Target, sulfurtransferase complex subunit TusB from Oceanospirillales: MLHIINKSLTSSDALKRCLALTQPGAALLLIEDAVYNCIPNSPGYELLLQHSEAVSLYALTEDLEARGLERLVADPFQRVDYPGFVTLTEQHSKSLSWG

Starting antibody Fv: VH: QVQLQESGAELVRPGASVKLSCKASGYTSTSHPMNWVKQRPGQGLEWIGNIGPNGVVTNYNQKFKDKATLTVDKSSNTAYIQLSSPTSEDSAVYYCTRYHKRVYYWGQGTTLTVSA VL: DIQLTQSPALMSASPGEKVTMTCSASSSIVYVYWYQQKPRSSPKPWIYLTSKLASGVPARFSGSGSGTSYSLTISSMEAEDAATYYCQQRLGGISTFGGGTKLELK

Structure prediction before any mutation:
């Protein structure tokens, strides 16, 4: 399952709702303003870190670059560009968007 | 207990391709990339690159992108590094290392010796 | 690419002395990891997220820093602390190590 999230924790409960339904082996991709959740000391970062042993965490490179966040992305997030995003959707039979 | 077990020491001739392995155990699932690090005798640590658990998301240090190829076998929980056209400069200890609960765990290292 | 410069490359300390070593980044970063390595051993996690001690690390160790300047401090040197210490930075899947500081017992 690929979960796609476009909201920060401070602007929506989408992240919390998504994490309530995630199962081990899922991938979670942050896009748009959700990429702020990759930043240490954000409320979203610590919440996501609690799930990182079961769920692969990704952030869209293009959205990080647009916001100047590339140097601030902390472990264990993996960056993925648009081609990598296409690959993630091919590797998962279903995807859900959360907003 | 999480462990990274690397393959045994190797002695190869220049030009003979070599593939080193790193098997992970004690994990319930794998969600983090495996990293590879080189250390030549008496020298510091060089990051080679990493490969995500899906085998397709990779990052390489520019210095190593034409030297090293990283792969994974998800069914055996094993990561590999293949070195093309080894020379004496590739003689080193090769470590695998992976994030787990805020810290990096390291394998014991594999000594590669490339001799004429 | 971020370059990490560790200083000094080599230092000695007597038992009980305060030890401080530095890790300087070529541009601003958010945090560093520190590792202790003894001969014939793999690096061991020592300090993570700049200042947090890894499991089993003695309380005499501390880490601090921000921006381009980071340090590891031993409040009182012990013989077992003789080792090489490496700092590491990470940016979303890309990593750099410093050149190391070798700490010897005087």
């Amino acid at each position: 399952m690929l979960h796609i999230i476009n909201k920060s924790l401070t602007s929506s409960d989408a992240l919390k709702r998504c994490l309530a339904l995630t199962q081990p082996g899922a991938a979670l991709l942050l896009i748009e303003d959700a990429v702020y959740n990759c930043i240490p000391n954000s409320p979203g970062y610590e919440l996501l870190l609690q799930h990182s042993e079961a769920v692969s965490l990704y952030a869209l490179t293009e959205d990080l670059e647009a916001r100047g966040l590339e140097r601030l992305v902390a472990d264990p997030f993996q960056r993925v560009d648009y081609p990598g995003f296409v690959t993630l959707t091919e590797q998962h039979s279903k995807s859900l968007s959360w907003g | 207990q999480v462990q990274l077990q690397e393959s045994g020491a190797e002695l190869v001739r220049p030009g003979a391709s070599v593939k080193l392995s790193c098997k992970a155990s004690g994990y319930t699932s794998t969600s983090h990339p495996m990293n590879w690090v080189k250390q030549r005798p008496g020298q510091g640590l060089e990051w080679i690159g990493n490969i995500g658990p899906n085998g397709v998301v990779t990052n390489y240090n520019q210095k190593f992108k034409d030297k090293a190829t990283l792969t994974v076998d998800k069914s055996s929980n094993t990561a590999y590094i293949q070195l093309s056209s080894p020379t004496s400069e590739d003689s080193a200890v090769y470590y695998c290392t992976r994030y787990h609960k805020r810290v990096y765990y390291w394998g014991q290292g594999t000594t590669l010796t490339v001799s004429a | 690419d971020i370059q990490l410069t560790q200083s000094p490359a080599l230092m000695s300390a007597s038992p009980g002395e305060k030890v401080t070593m530095t890790c300087s980044a070529s541009s601003s970063i958010v945090y560093v990891y520190w590792y202790q390595q003894k001969p014939r051993s793999s690096p061991k996690p020592w300090i993570y997220l700049t200042s947090k001690l890894a499991s089993g690390v003695p309380a005499r160790f501390s880490g601090s820093g921000s921006g381009t300047s980071y340090s590891l401090t031993i409040s009182s040197m012990e013989a077992e602390d003789a080792a090489t210490y490496y700092c590491q930075q990470r940016l979303g899947g890309i990593s750099t190590f410093g050149g190391g500081t070798k700490l010897e017992l005087k």

Residues were numbered sequentially along each chain, and those without a VH or VL label belong to the target. The site combined helical, strand and loop surfaces. VH faced the acidic E46 and E53 and reached across the strands to Q91, while VL lay along the loop from R71 to D75, an aspartate contacted by both chains. All structures and binding effects described here were computed, and none was measured. Each candidate was built on and compared with the baseline, the best design up to that point.

The first candidate carried VH Y104W in CDR-H3, where the tyrosine had packed against D75 and hydrogen-bonded to it. It was predicted to be a poorer binder than the baseline. Tryptophan kept both interactions, while bonds to the backbone of E53 and D75 were lost elsewhere and contacts with Q78 and R79 were gained. The larger ring may have shifted the fit, though the local contacts did not explain the decline.

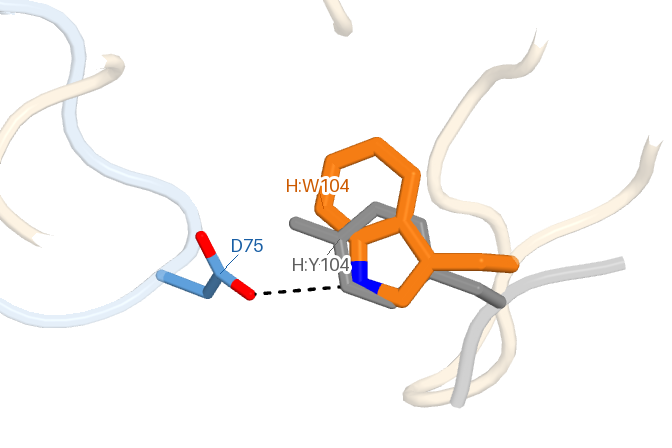
VH Y104W beside D75, with the old side chain in gray, the new one in orange and target residues in blue. Only one of the repeated predictions is pictured each time, with dashes for its possible hydrogen bonds; the text follows the consensus of the predictions, so the two can differ.

VH H32Y replaced a CDR-H1 histidine that hydrogen-bonded to E53 and the backbone of S52 and packed against both residues and P76. Once it was introduced, the modelled interaction weakened. Tyrosine retained the S52 bond and the P76 contact but lost E53, suggesting that its longer ring could not serve both hydrogen-bond partners.

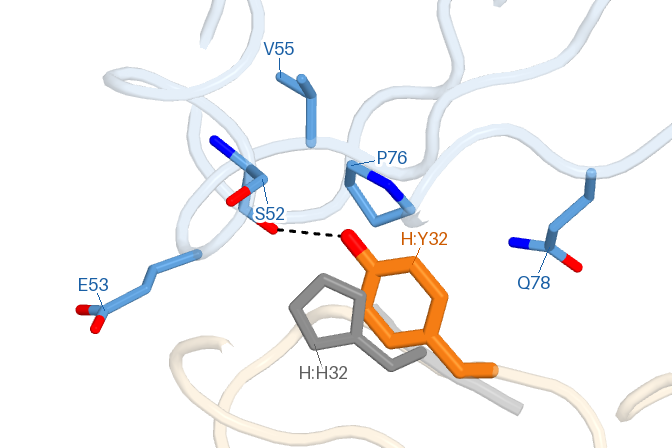
VH H32Y with S52, E53, V55, P76 and Q78.

In CDR-H3, VH Y99R exchanged a ring that rested on D75 and P76. The edit was expected to leave binding about intact. Arginine still lay against P76 but formed no salt bridge with D75, so its charge apparently brought little benefit.

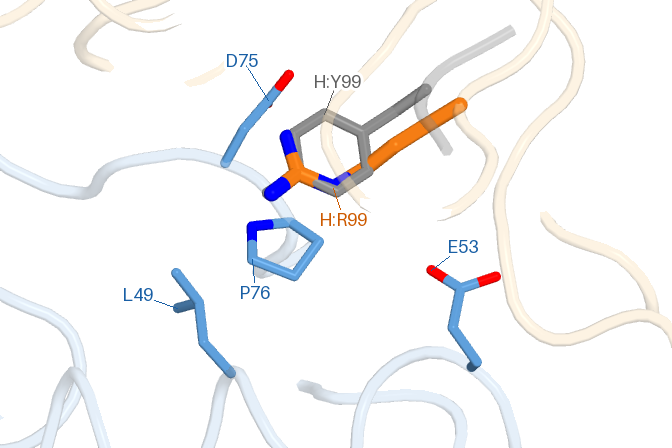
VH Y99R with L49, E53, D75 and P76.

Further along that loop, VH R102Y removed an arginine that formed a salt bridge with E46 and leaned on L49. The predicted interface became much weaker, and the complex could not be modelled reliably. A neutral ring probably could not make up for the lost charge pair.

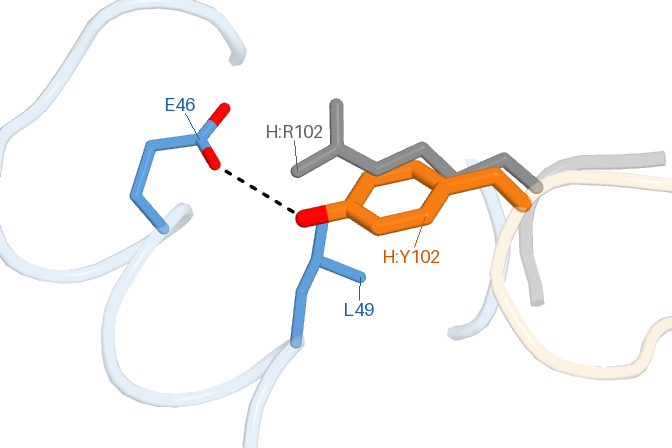
VH R102Y with E46 and L49.

VH N54D placed an acid in CDR-H2, where asparagine had hydrogen-bonded to Q91. Computed affinity was essentially unaltered. Aspartate bonded to Y58 instead, and one polar contact seemed to substitute for the other.

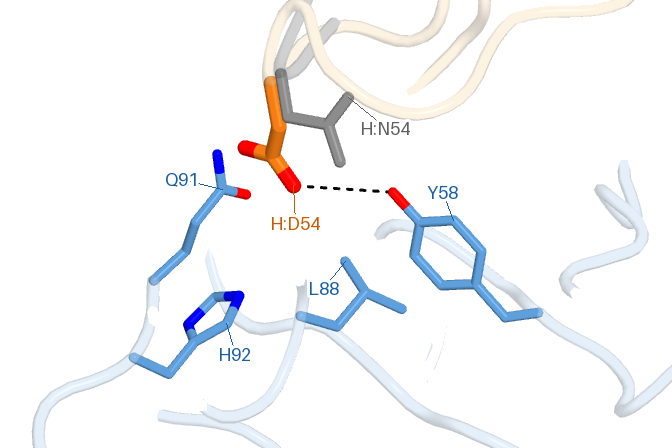
VH N54D with Y58, L88, Q91 and H92.

VL G92F added a ring to a CDR-L3 glycine whose backbone bonded to R79. This candidate was predicted to be on par with the baseline. Phenylalanine packed against E70 and R71, and CDR-L1 made new contacts with R71 and L72. However, the R79 bond disappeared, as did VL hydrogen bonds to R71 and D75, so gains and losses plausibly cancelled.

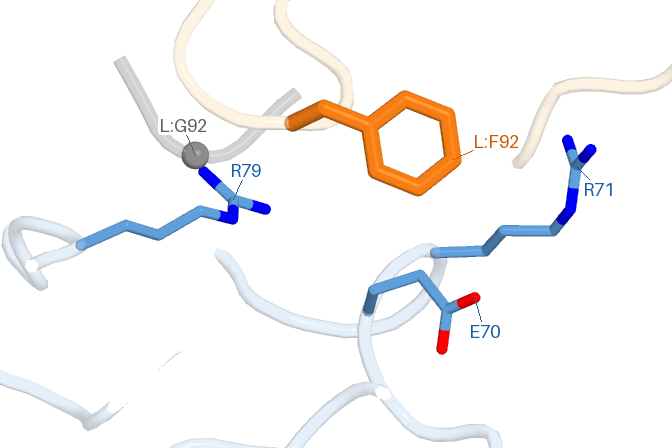
VL G92F with E70, R71 and R79, the old binder superimposed on the new pose.

VL S27R altered a CDR-L1 serine that hydrogen-bonded to R71. With this edit, the modelled interaction weakened sharply. The new arginine lay against R71, and VL Y31 lost its contacts with A74 and D75. Repulsion between the two positive charges was the likely cause.

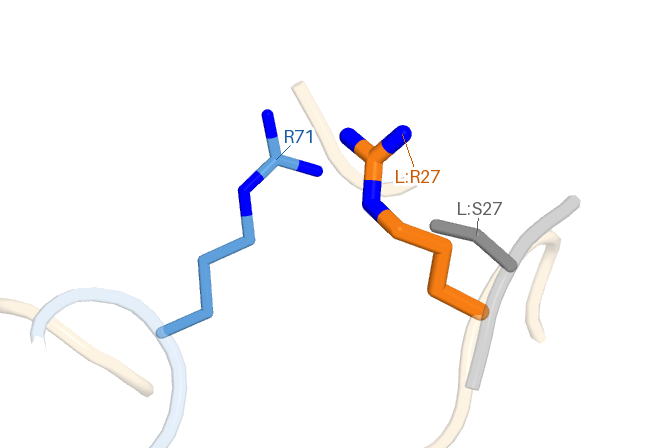
VL S27R beside R71.

VH Y104R returned to the tyrosine that packed on and bonded to D75. Introducing it was expected to lower binding greatly, and no dependable arrangement of the complex emerged. Although arginine can pair with aspartate, VL R90 already did so, and a second cation may have crowded it. Together with the tryptophan result, this suggested a need for tyrosine's particular size and shape.

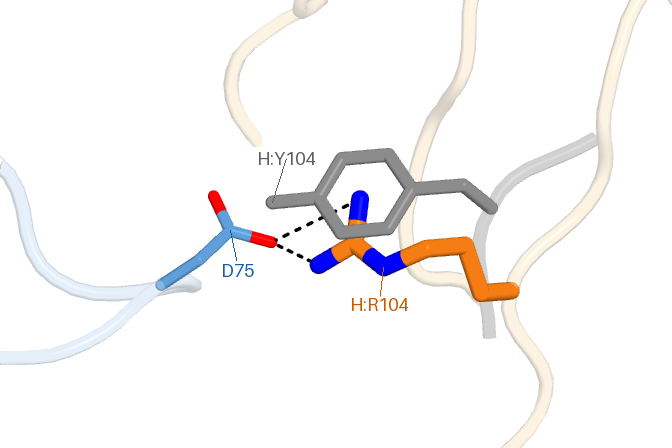
VH Y104R beside D75.

VH H32N substituted a small amide for the histidine spanning S52, E53 and P76. The computed interface became weaker. Asparagine only grazed S52 and P76, and the backbone bond from VH K101 to E53 was also lost. Being polar was apparently insufficient without the reach and packing surface of the imidazole.

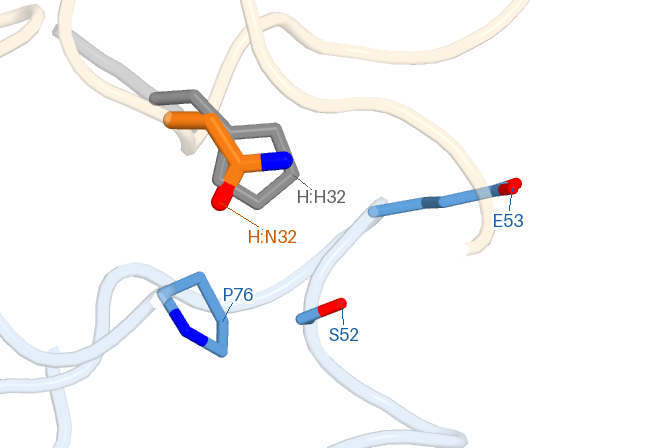
VH H32N with S52, E53 and P76.

In CDR-L3, VL I94K changed an isoleucine that only brushed R79. Predicted affinity stayed about the same. Lysine made no lasting contact with the target, consistent with a peripheral position, and the accompanying loss of the bond between VL S27 and R71 had little apparent cost.

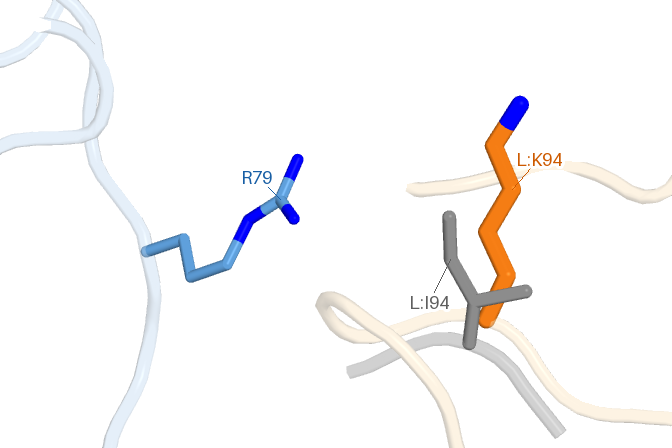
VL I94K near R79.

VH H32S put a short hydroxyl side chain in place of the histidine that engaged S52, E53 and P76. It was predicted to be a far poorer binder, with no credible bound structure. Serine was presumably too small to span these residues. All three replacements thus pointed to a need for both histidine's dimensions and its hydrogen bonding.

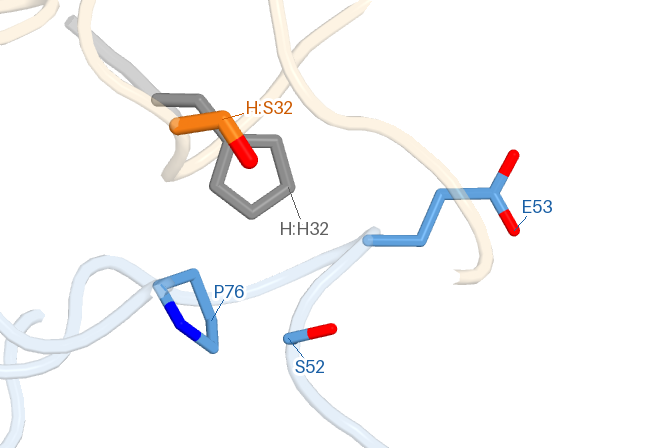
VH H32S with S52, E53 and P76.

VH R102D reversed the charge of the arginine that paired with E46 and touched L49. The modelled interaction weakened greatly, and the binder could not be placed with confidence. An acid would be expected to repel E46, but since neutral tyrosine also fared badly, losing the arginine was probably damaging in itself.

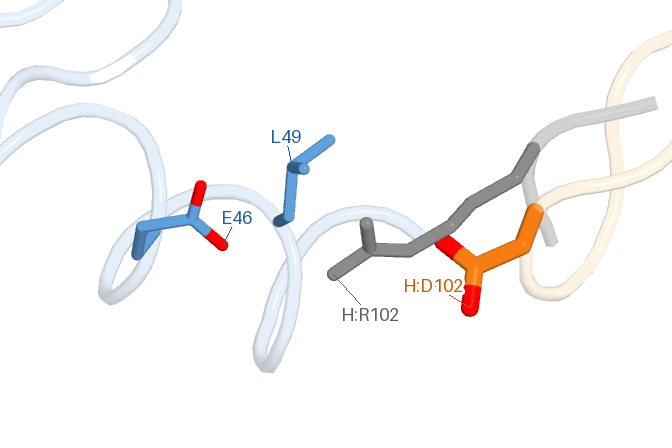
VH R102D with E46 and L49.

VH Y99P put proline where tyrosine had rested on D75 and P76. The edit was expected to lower binding. Proline kept no stable target contact, and VH S31 and VH H32 lost interactions with S56 and E53, respectively. Because arginine had been tolerated, reaching P76 seemed more important than aromaticity, although proline may also have distorted the loop. The starting design remained the baseline.

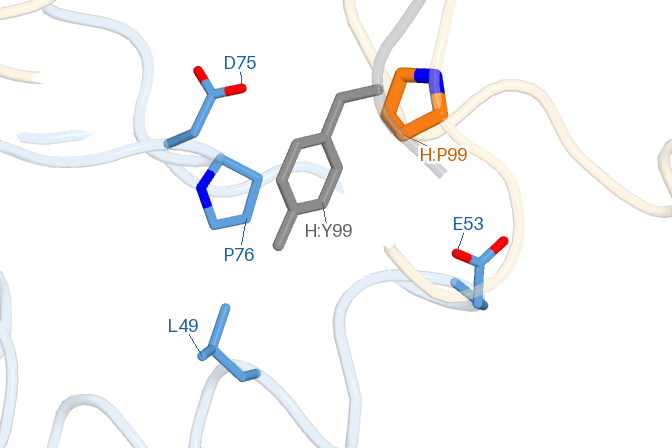
VH Y99P with L49, E53, D75 and P76.

VL R90K exchanged the CDR-L3 arginine that packed against D75 and formed a salt bridge with it. The predicted interface became stronger, and this candidate became the baseline. Lysine preserved the salt bridge, while new contacts appeared between CDR-H2 and both G84 and Q91, and between VL Y31 and P40. Some contacts with E53, R71 and D75 were lost. The slimmer cation may have let the chains settle more favorably, but the contacts offered no clear explanation.

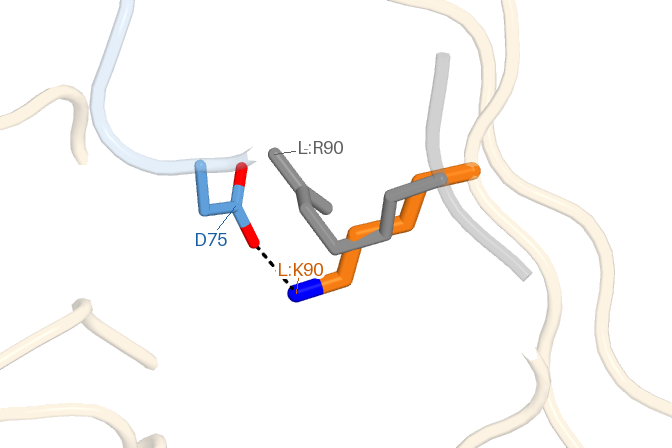
VL R90K beside D75.

On that background, VL V30Y enlarged a CDR-L1 valine that touched only L72. It was predicted to boost affinity and was carried forward. Tyrosine packed against P40, L72 and A74 and hydrogen-bonded to the backbone of L72. VL K90 gained packing on D75 and CDR-H1 regained contacts with E53, while VL contacts with R71 were lost. The ring probably covered a nonpolar patch that valine was too short to span.

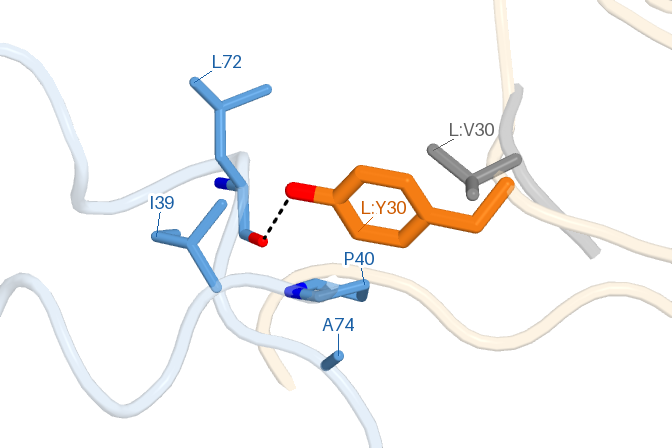
VL V30Y with I39, P40, L72 and A74, the old binder superimposed on the new pose.

The best design overall carried VL V30Y/R90K with an unchanged VH. It was predicted to bind far better than the starting design, and its interface was modelled with confidence.

Final design: VH: QVQLQESGAELVRPGASVKLSCKASGYTSTSHPMNWVKQRPGQGLEWIGNIGPNGVVTNYNQKFKDKATLTVDKSSNTAYIQLSSPTSEDSAVYYCTRYHKRVYYWGQGTTLTVSA VL: DIQLTQSPALMSASPGEKVTMTCSASSSIYYVYWYQQKPRSSPKPWIYLTSKLASGVPARFSGSGSGTSYSLTISSMEAEDAATYYCQQKLGGISTFGGGTKLELK

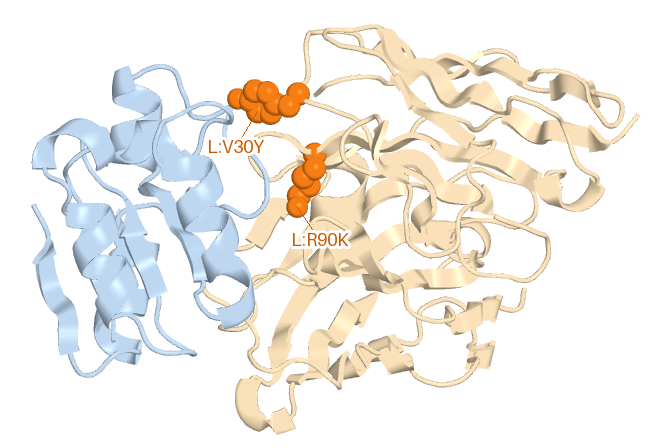
The whole final complex, with the target in pale blue, the binder in pale orange and the side chains of VL V30Y/R90K as orange spheres.

Taken together, the predictions favored a binder that met the target's acidic residues with closely fitted partners: arginine at VH 102 for E46, histidine at VH 32 for S52, E53 and P76, and tyrosine at VH 104 with lysine at VL 90 for D75. They also favored a side chain long enough to reach P76 at VH 99, and tyrosine at VL 30 to cover P40, L72 and A74. VH 54, VL 92 and VL 94 each tolerated the one edit tried there, without gain. The changes to avoid were removing the charge that faced E46, enlarging or shrinking VH H32, placing tryptophan or arginine at VH 104 or proline at VH 99, and setting a positive charge against R71 from VL 27.